Q: What surface does the binder cover on this target, a DUF2147 domain-containing protein from Hyphomicrobiaceae?

A: Mostly a face of beta strands, with some adjoining loop residues. The structures and all effects on binding are computed predictions, not measurements.

Q: Here is the target: MISRTAAANRKIATRLSAFALAAGMGALLAVPSAHASRFDGSWDMLLQTTNGHCGKIKIDVAVTGGEISATGGRFVFHKIALGGHVGPAGHVNIKGIAGPRTAWGTGRFGREHAQGKWHGVGPSGKCNGVWAAERV

And here is the starting design, a helical minibinder: EESEMSSSSQQRFLLKILRMQRLFRRLLRNGGGSAAVQQKAEAFESFFASLEENDDDFDASFSAIQQDFIRFLRRA

Predicted starting complex, target first:
Amino acid sequence: MISRTAAANRKIATRLSAFALAAGMGALLAVPSAHASRFDGSWDMLLQTTNGHCGKIKIDVAVTGGEISATGGRFVFHKIALGGHVGPAGHVNIKGIAGPRTAWGTGRFGREHAQGKWHGVGPSGKCNGVWAAERV
Amino acid sequence: EESEMSSSSQQRFLLKILRMQRLFRRLLRNGGGSAAVQQKAEAFESFFASLEENDDDFDASFSAIQQDFIRFLRRA
Repeated sequence: MISRTAAANRKIATRLSAFALAAGMGALLAVPSAHASRFDGSWDMLLQTTNGHCGKIKIDVAVTGGEISATGGRFVFHKIALGGHVGPAGHVNIKGIAGPRTAWGTGRFGREHAQGKWHGVGPSGKCNGVWAAERV
Repeated sequence: EESEMSSSSQQRFLLKILRMQRLFRRLLRNGGGSAAVQQKAEAFESFFASLEENDDDFDASFSAIQQDFIRFLRRA
């Protein structure tokens, strides 16, 4: 029997090249450009806490040139600020701040919907959950 | 394809909420001068104002309010 092997795991690390970057590229830089992204526009984002006591959180979001920012929304009396960039395939890492609270999200944007997961910390402990967004 | 049924179900529920908000905003932009629309708008805005609380009553009431809103759109 020939050992034509099987399972030649052609596990090419799928996507590794894509997102080792999240941290490395984000801050930079020379903004590659102000080119429009297909994800640009106004979005409504809603976070649901699945562990912890942070409830539901609604955020008004703008994406401009792929850059994410909050245009409205408050959590426990603090304005929410968001930062992040939506990559060409829709992958995103988002950081949010509301006063003493910080949260980090990952997920994916499609053309009309987006969704993902998040976790956060603040004075009263940790929360985590899911999020979704939809174009306005 | 995860076994995190609750995560996926929660994400789908959030998308339903957001879609309803979008339909409501379009209704207000297009017909907000109508008394019938204004009457429904106050009820729906009040309901949505409570969504930032993790309230089982919000989640339990959403289906009925969504059905009422859809029926209103179809009759108006």

Would Leu15Asn, in the binder's first helix, leave it worse or better at binding the target?

A: Much worse, the prediction says. Leu15 rests against the target's His113 and Ala132, and with asparagine no reliable binding position emerges. A small polar amide probably cannot replace that hydrophobic contact.

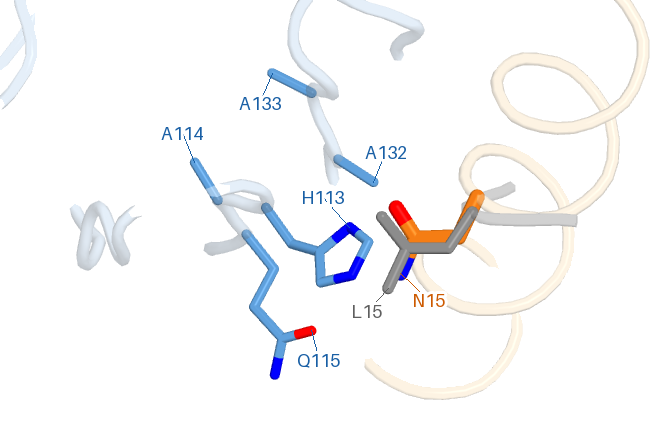
Leu15Asn on the parent's pose near target His113 and Ala132, with the old side chain gray, the new one orange and target residues blue. These views use one predicted model apiece and draw its polar contacts as dashes; the description keeps to bonds found in a majority of the models.

Q: Is the Leu51Phe variant, altered in the second helix, predicted to bind more tightly than its parent, the best design so far?

A: No, far more weakly. Leu51 lies against the target's Lys56, while the variant has no convincing placement. The rigid ring may fit poorly where leucine sits.

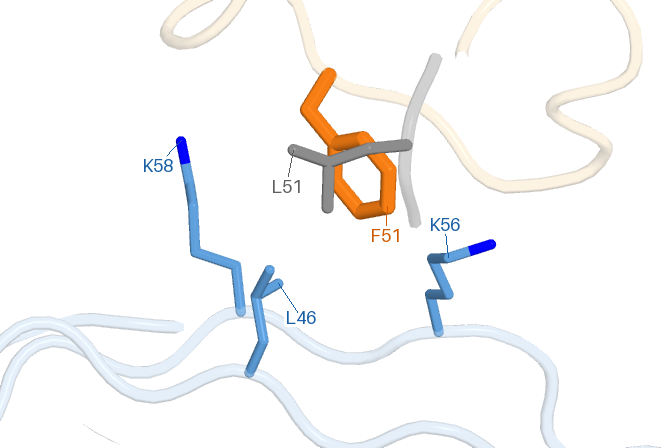
Leu51Phe with target Leu46, Lys56 and Lys58.

Q: Is Gln11His, in the first helix, a neutral substitution?

A: No, it is predicted to help, and this variant becomes the parent. Gln11 touches the target's Gln115 and Val130 and hydrogen-bonds to the Gly116 backbone. Histidine keeps all that and adds hydrogen bonds to Gln115 and the Trp131 backbone. Its ring, which can both donate and accept, seems suited to these polar groups.

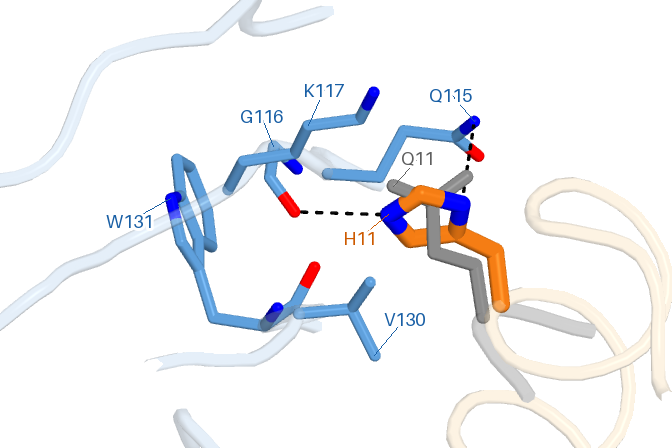
Gln11His with target Gln115, Gly116, Val130 and Trp131.

Q: Would Ile17Val, in the same helix, weaken or strengthen binding?

A: It greatly weakens predicted binding. Both side chains touch the target's Leu46, so the contacts do not explain the drop. Valine, one carbon smaller, may fill the space less well.

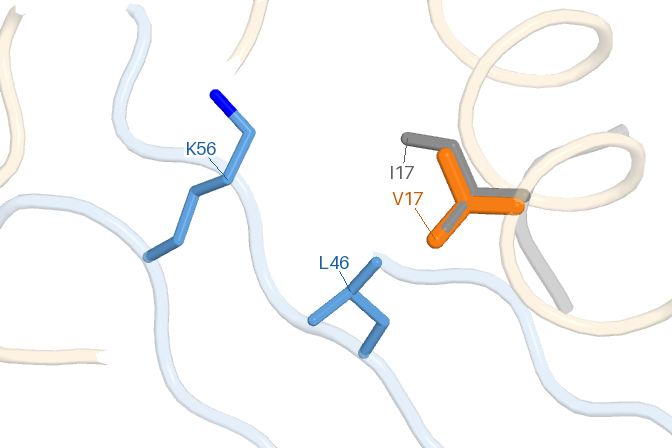
Ile17Val with target Leu46 and Lys56.

Q: Does Asp57Ser, in a binder loop, tighten binding?

A: No, binding is expected to be far weaker, with no dependable docking arrangement. Asp57 has no lasting contact with the target, so any effect is presumably indirect, perhaps on the loop leading into the third helix.

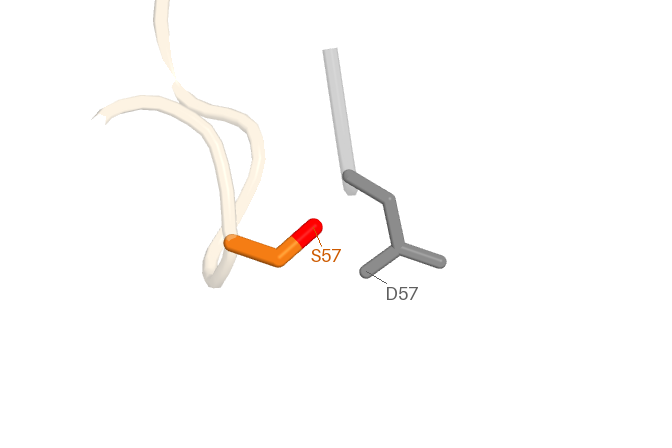
Asp57Ser on the parent's pose, with no target residue close enough to draw.

Q: Is Leu15Arg neutral for binding?

A: No, it is strongly detrimental in the prediction. Leucine's fit against the target's His113 and Ala132 gives way to an uncertain complex. Since asparagine fares similarly, the position appears to prefer a hydrophobic side chain to a polar one, short or long.

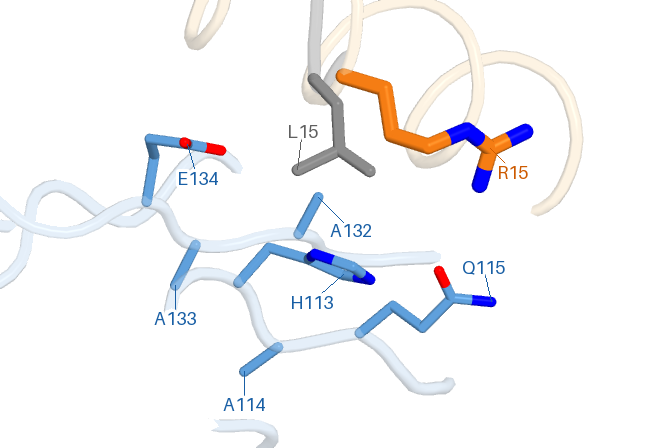
Leu15Arg on the parent's pose near target His113, Ala132 and Glu134.

Q: Would the binder hold the target less well or better with Phe48His, in its second helix?

A: Far less well, by prediction. Phe48 leans on the target's Lys58, and the histidine variant cannot be placed with confidence. A smaller, more polar ring may be a poorer partner for lysine's hydrocarbon stem.

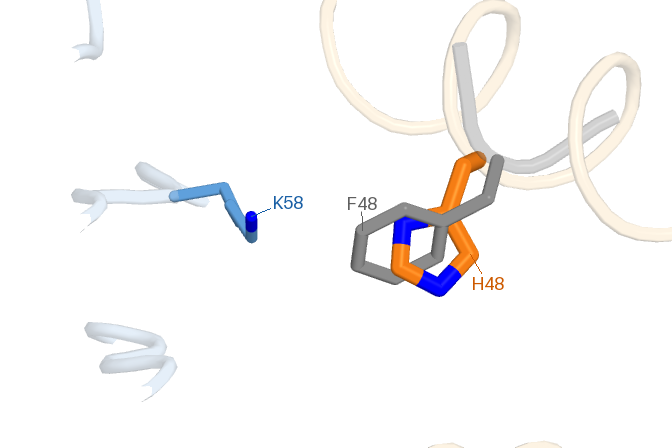
Phe48His on the parent's pose beside target Lys58.

Q: Does Arg19Phe, in the first helix, bind more tightly than the parent?

A: No, predicted binding is weaker. Arg19 forms a salt bridge with the target's Glu134, whereas phenylalanine leaves only a backbone hydrogen bond to it. The binder's Arg22 also loses its hydrogen bond to the target's Arg135 backbone. Removing the charge pair is a likely cause.

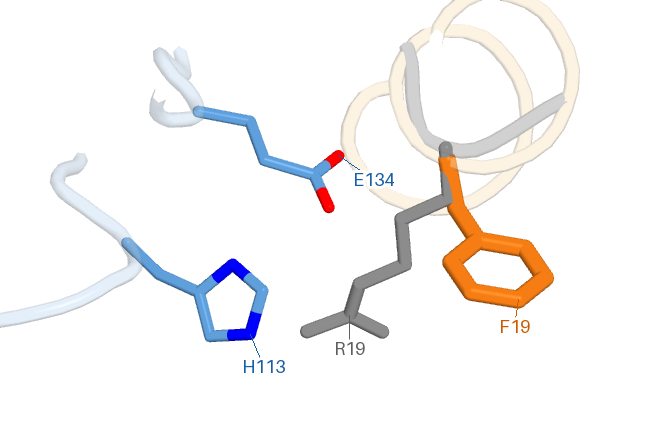
Arg19Phe with target His113 and Glu134.

Q: Is Leu18Tyr, next door, a neutral change?

A: No, it is predicted to be very harmful. Leu18 nestles among the target's Asp44, Leu46, Ala132, Ala133 and Glu134, and tyrosine yields no trustworthy complex. This enclosed spot probably lacks room for a large ring.

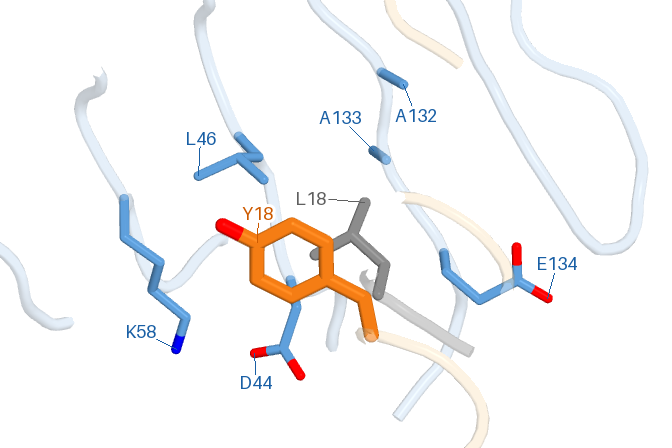
Leu18Tyr on the parent's pose among target Asp44, Leu46, Ala132, Ala133 and Glu134.

Q: Would Arg22Lys, a turn farther along, hurt or help?

A: It helps predicted binding and is carried forward alongside His11. Both residues form a salt bridge with the target's Glu134 and a hydrogen bond to the Arg135 backbone. The contacts leave the gain unexplained, though lysine's smaller charged tip may fit more easily.

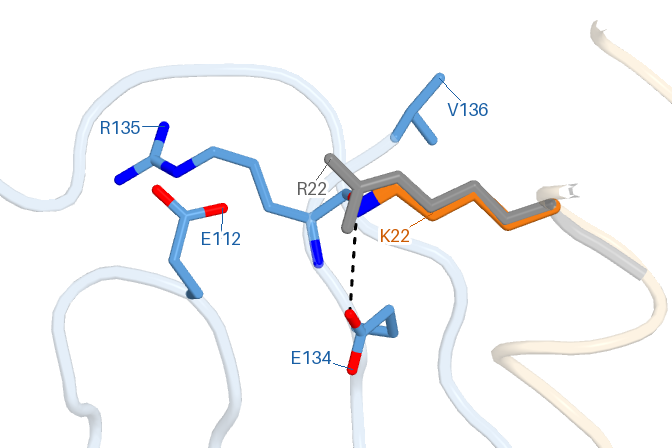
Arg22Lys with target Glu112, Glu134, Arg135 and Val136.

Q: Does Arg19Tyr bind more tightly than this parent?

A: No, its modelled binding is much weaker. Arginine lies along the target's Glu134 and pairs with its charge, while tyrosine offers just a backbone hydrogen bond. A hydroxyl is apparently no substitute for the positive charge.

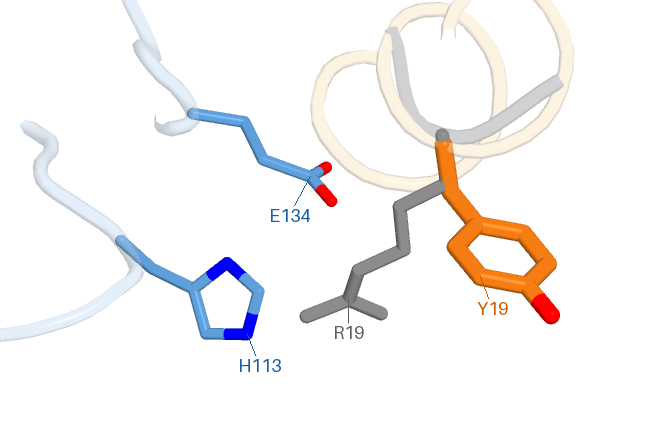
Arg19Tyr with target His113 and Glu134.

Q: Is Phe48Tyr neutral?

A: No, it carries a large predicted penalty. The ring leaves the target's Lys58 for Leu46 and Lys56, with a backbone hydrogen bond to the latter, and the binder's Asp59 loses its salt bridge to Lys56. As with histidine, a more polar ring seems unwelcome here.

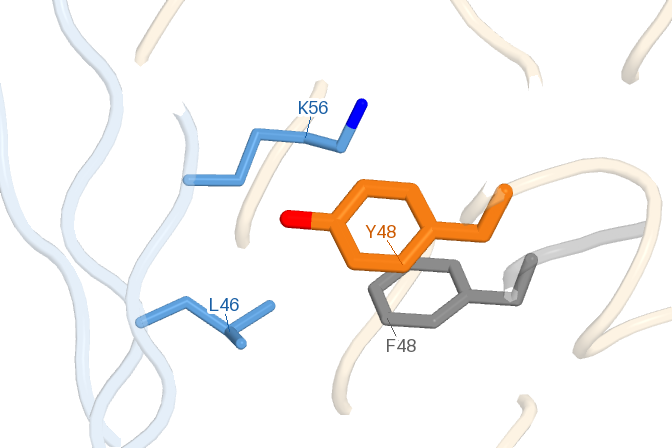
Phe48Tyr with target Leu46 and Lys56, the parent laid onto the variant's pose.

Q: Would Phe58Glu, in the third helix, give a worse binder or a better one?

A: A much worse one, according to the prediction. Phe58 rests on the target's Lys56, but glutamate meets Gly55 instead as the binder shifts. The binder's Phe62 and Glu52 gain contacts with the target's Gln48 and Lys58, yet Glu52 also nears the like-charged target Asp60, and the binder's Asp59 loses its salt bridge. Lys56 seems to need a nonpolar partner here more than another acid.

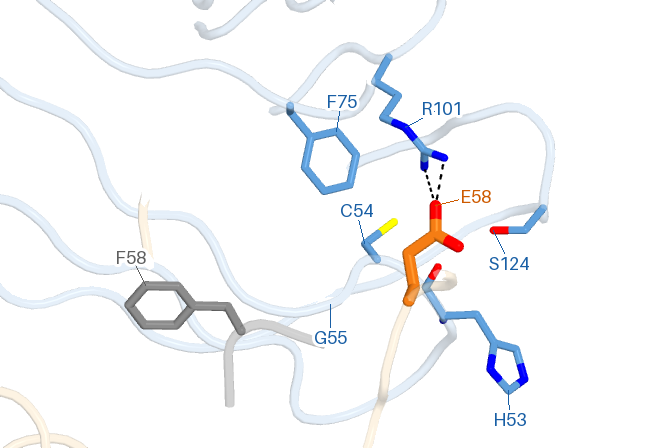
Phe58Glu near target His53, Cys54 and Gly55, the parent laid onto the variant's pose.

Q: Does Arg19Met tighten binding?

A: No, computed binding is far weaker. Arginine's contact and salt bridge with the target's Glu134 give way to a complex with no well-defined arrangement. Methionine is long and flexible too, but uncharged like both aromatic replacements, which again points to the charge.

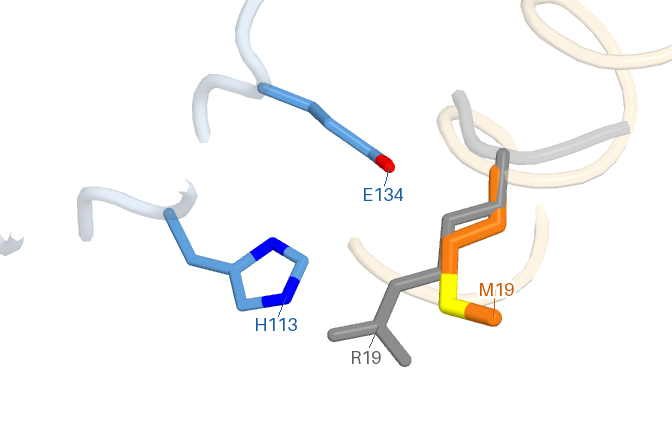
Arg19Met with target His113 and Glu134.

Q: Is Gln21Arg, in the first helix, neutral?

A: No, it is predicted to be beneficial, and it joins the parent. Gln21 only grazes the target's Asp44 and Lys58, while arginine settles against Asp44 in a salt bridge, plausibly the main gain. Elsewhere, the binder's Lys22 pairs with target Glu112, its Phe48 reaches target Leu46, and its Glu52 touches target Lys58. The binder's Arg25 also no longer sits near that lysine's like charge.

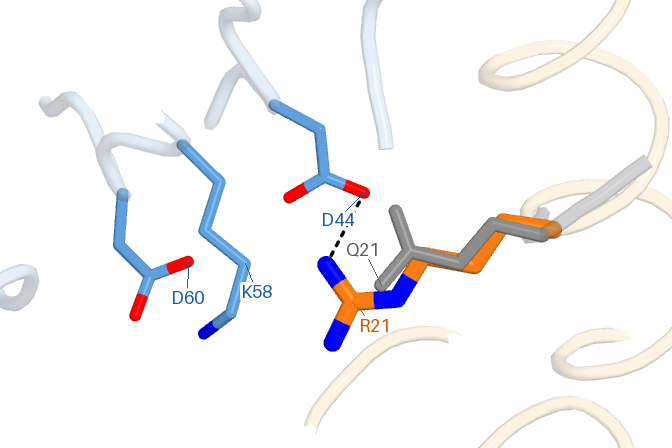
Gln21Arg with target Asp44, Lys58 and Asp60.

Q: On this parent, would Leu51Phe weaken or strengthen the hold on the target?

A: It is predicted to weaken it, though by less than before. Leu51 now touches the target's Lys56 and Lys58. Phenylalanine adds Leu46 and Ile57, and the binder's Phe48 gains a backbone hydrogen bond to Lys58. However, the binder loses Arg19's hydrogen bond to target His113, Arg21's packing against target Asp44 and Glu52's salt bridge with target Lys58. The extra bulk seems to disturb the wider fit, so more local contact need not help.

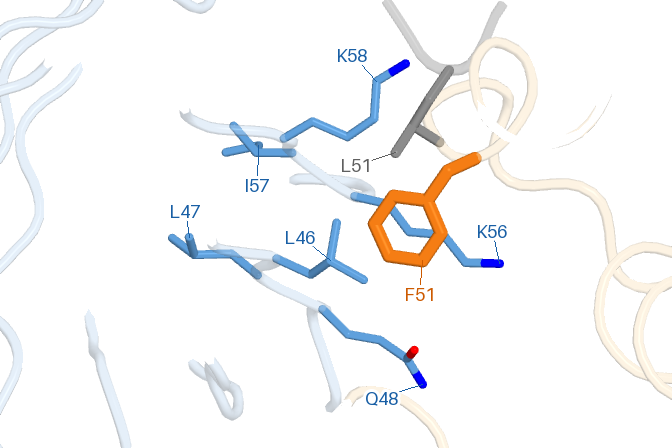
Leu51Phe with target Leu46, Lys56, Ile57 and Lys58.

Q: Which design is best overall?

A: The one combining Gln11His, Arg22Lys and Gln21Arg. It has a confidently modelled interface and is predicted to bind far better than the starting design.

Its sequence is: EESEMSSSSQHRFLLKILRMRKLFRRLLRNGGGSAAVQQKAEAFESFFASLEENDDDFDASFSAIQQDFIRFLRRA

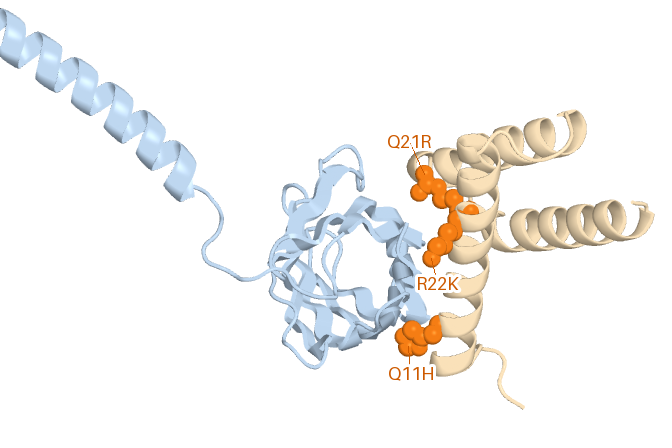
The whole final complex, with the target pale blue, the binder pale orange and the side chains that differ from the start as orange spheres.

Q: What does this target want from a binder?

A: The predictions favor a first helix that lays aliphatic side chains on the strands around the target's Leu46, Val130 and Ala132. In the binder these are Leu15, Ile17 and Leu18, plus Leu14, which no variant tests. At one end they favor the binder's His11, which in the final model touches the target's Gln115 and Val130 and hydrogen-bonds to the Gly116 backbone, although its two added hydrogen bonds do not persist.

At the other end they favor positive charges facing the target's acids: Arg19 for Glu134, Lys22 for Glu112 and Glu134, and Arg21, beside the untested Arg25, for Asp44. From the other helices, the binder's Phe48, Leu51 and Phe58 provide nonpolar cover for the target's Lys56 and Lys58, while its Asp59 and Glu52 pair with those charges.

In the binder, the predictions argue against polar replacements at 15, 48 and 58, aromatic bulk at 18 and 51, a smaller side chain at 17, and loss of the charge at 19. They also favor keeping Asp57, even though it makes no steady contact with the target.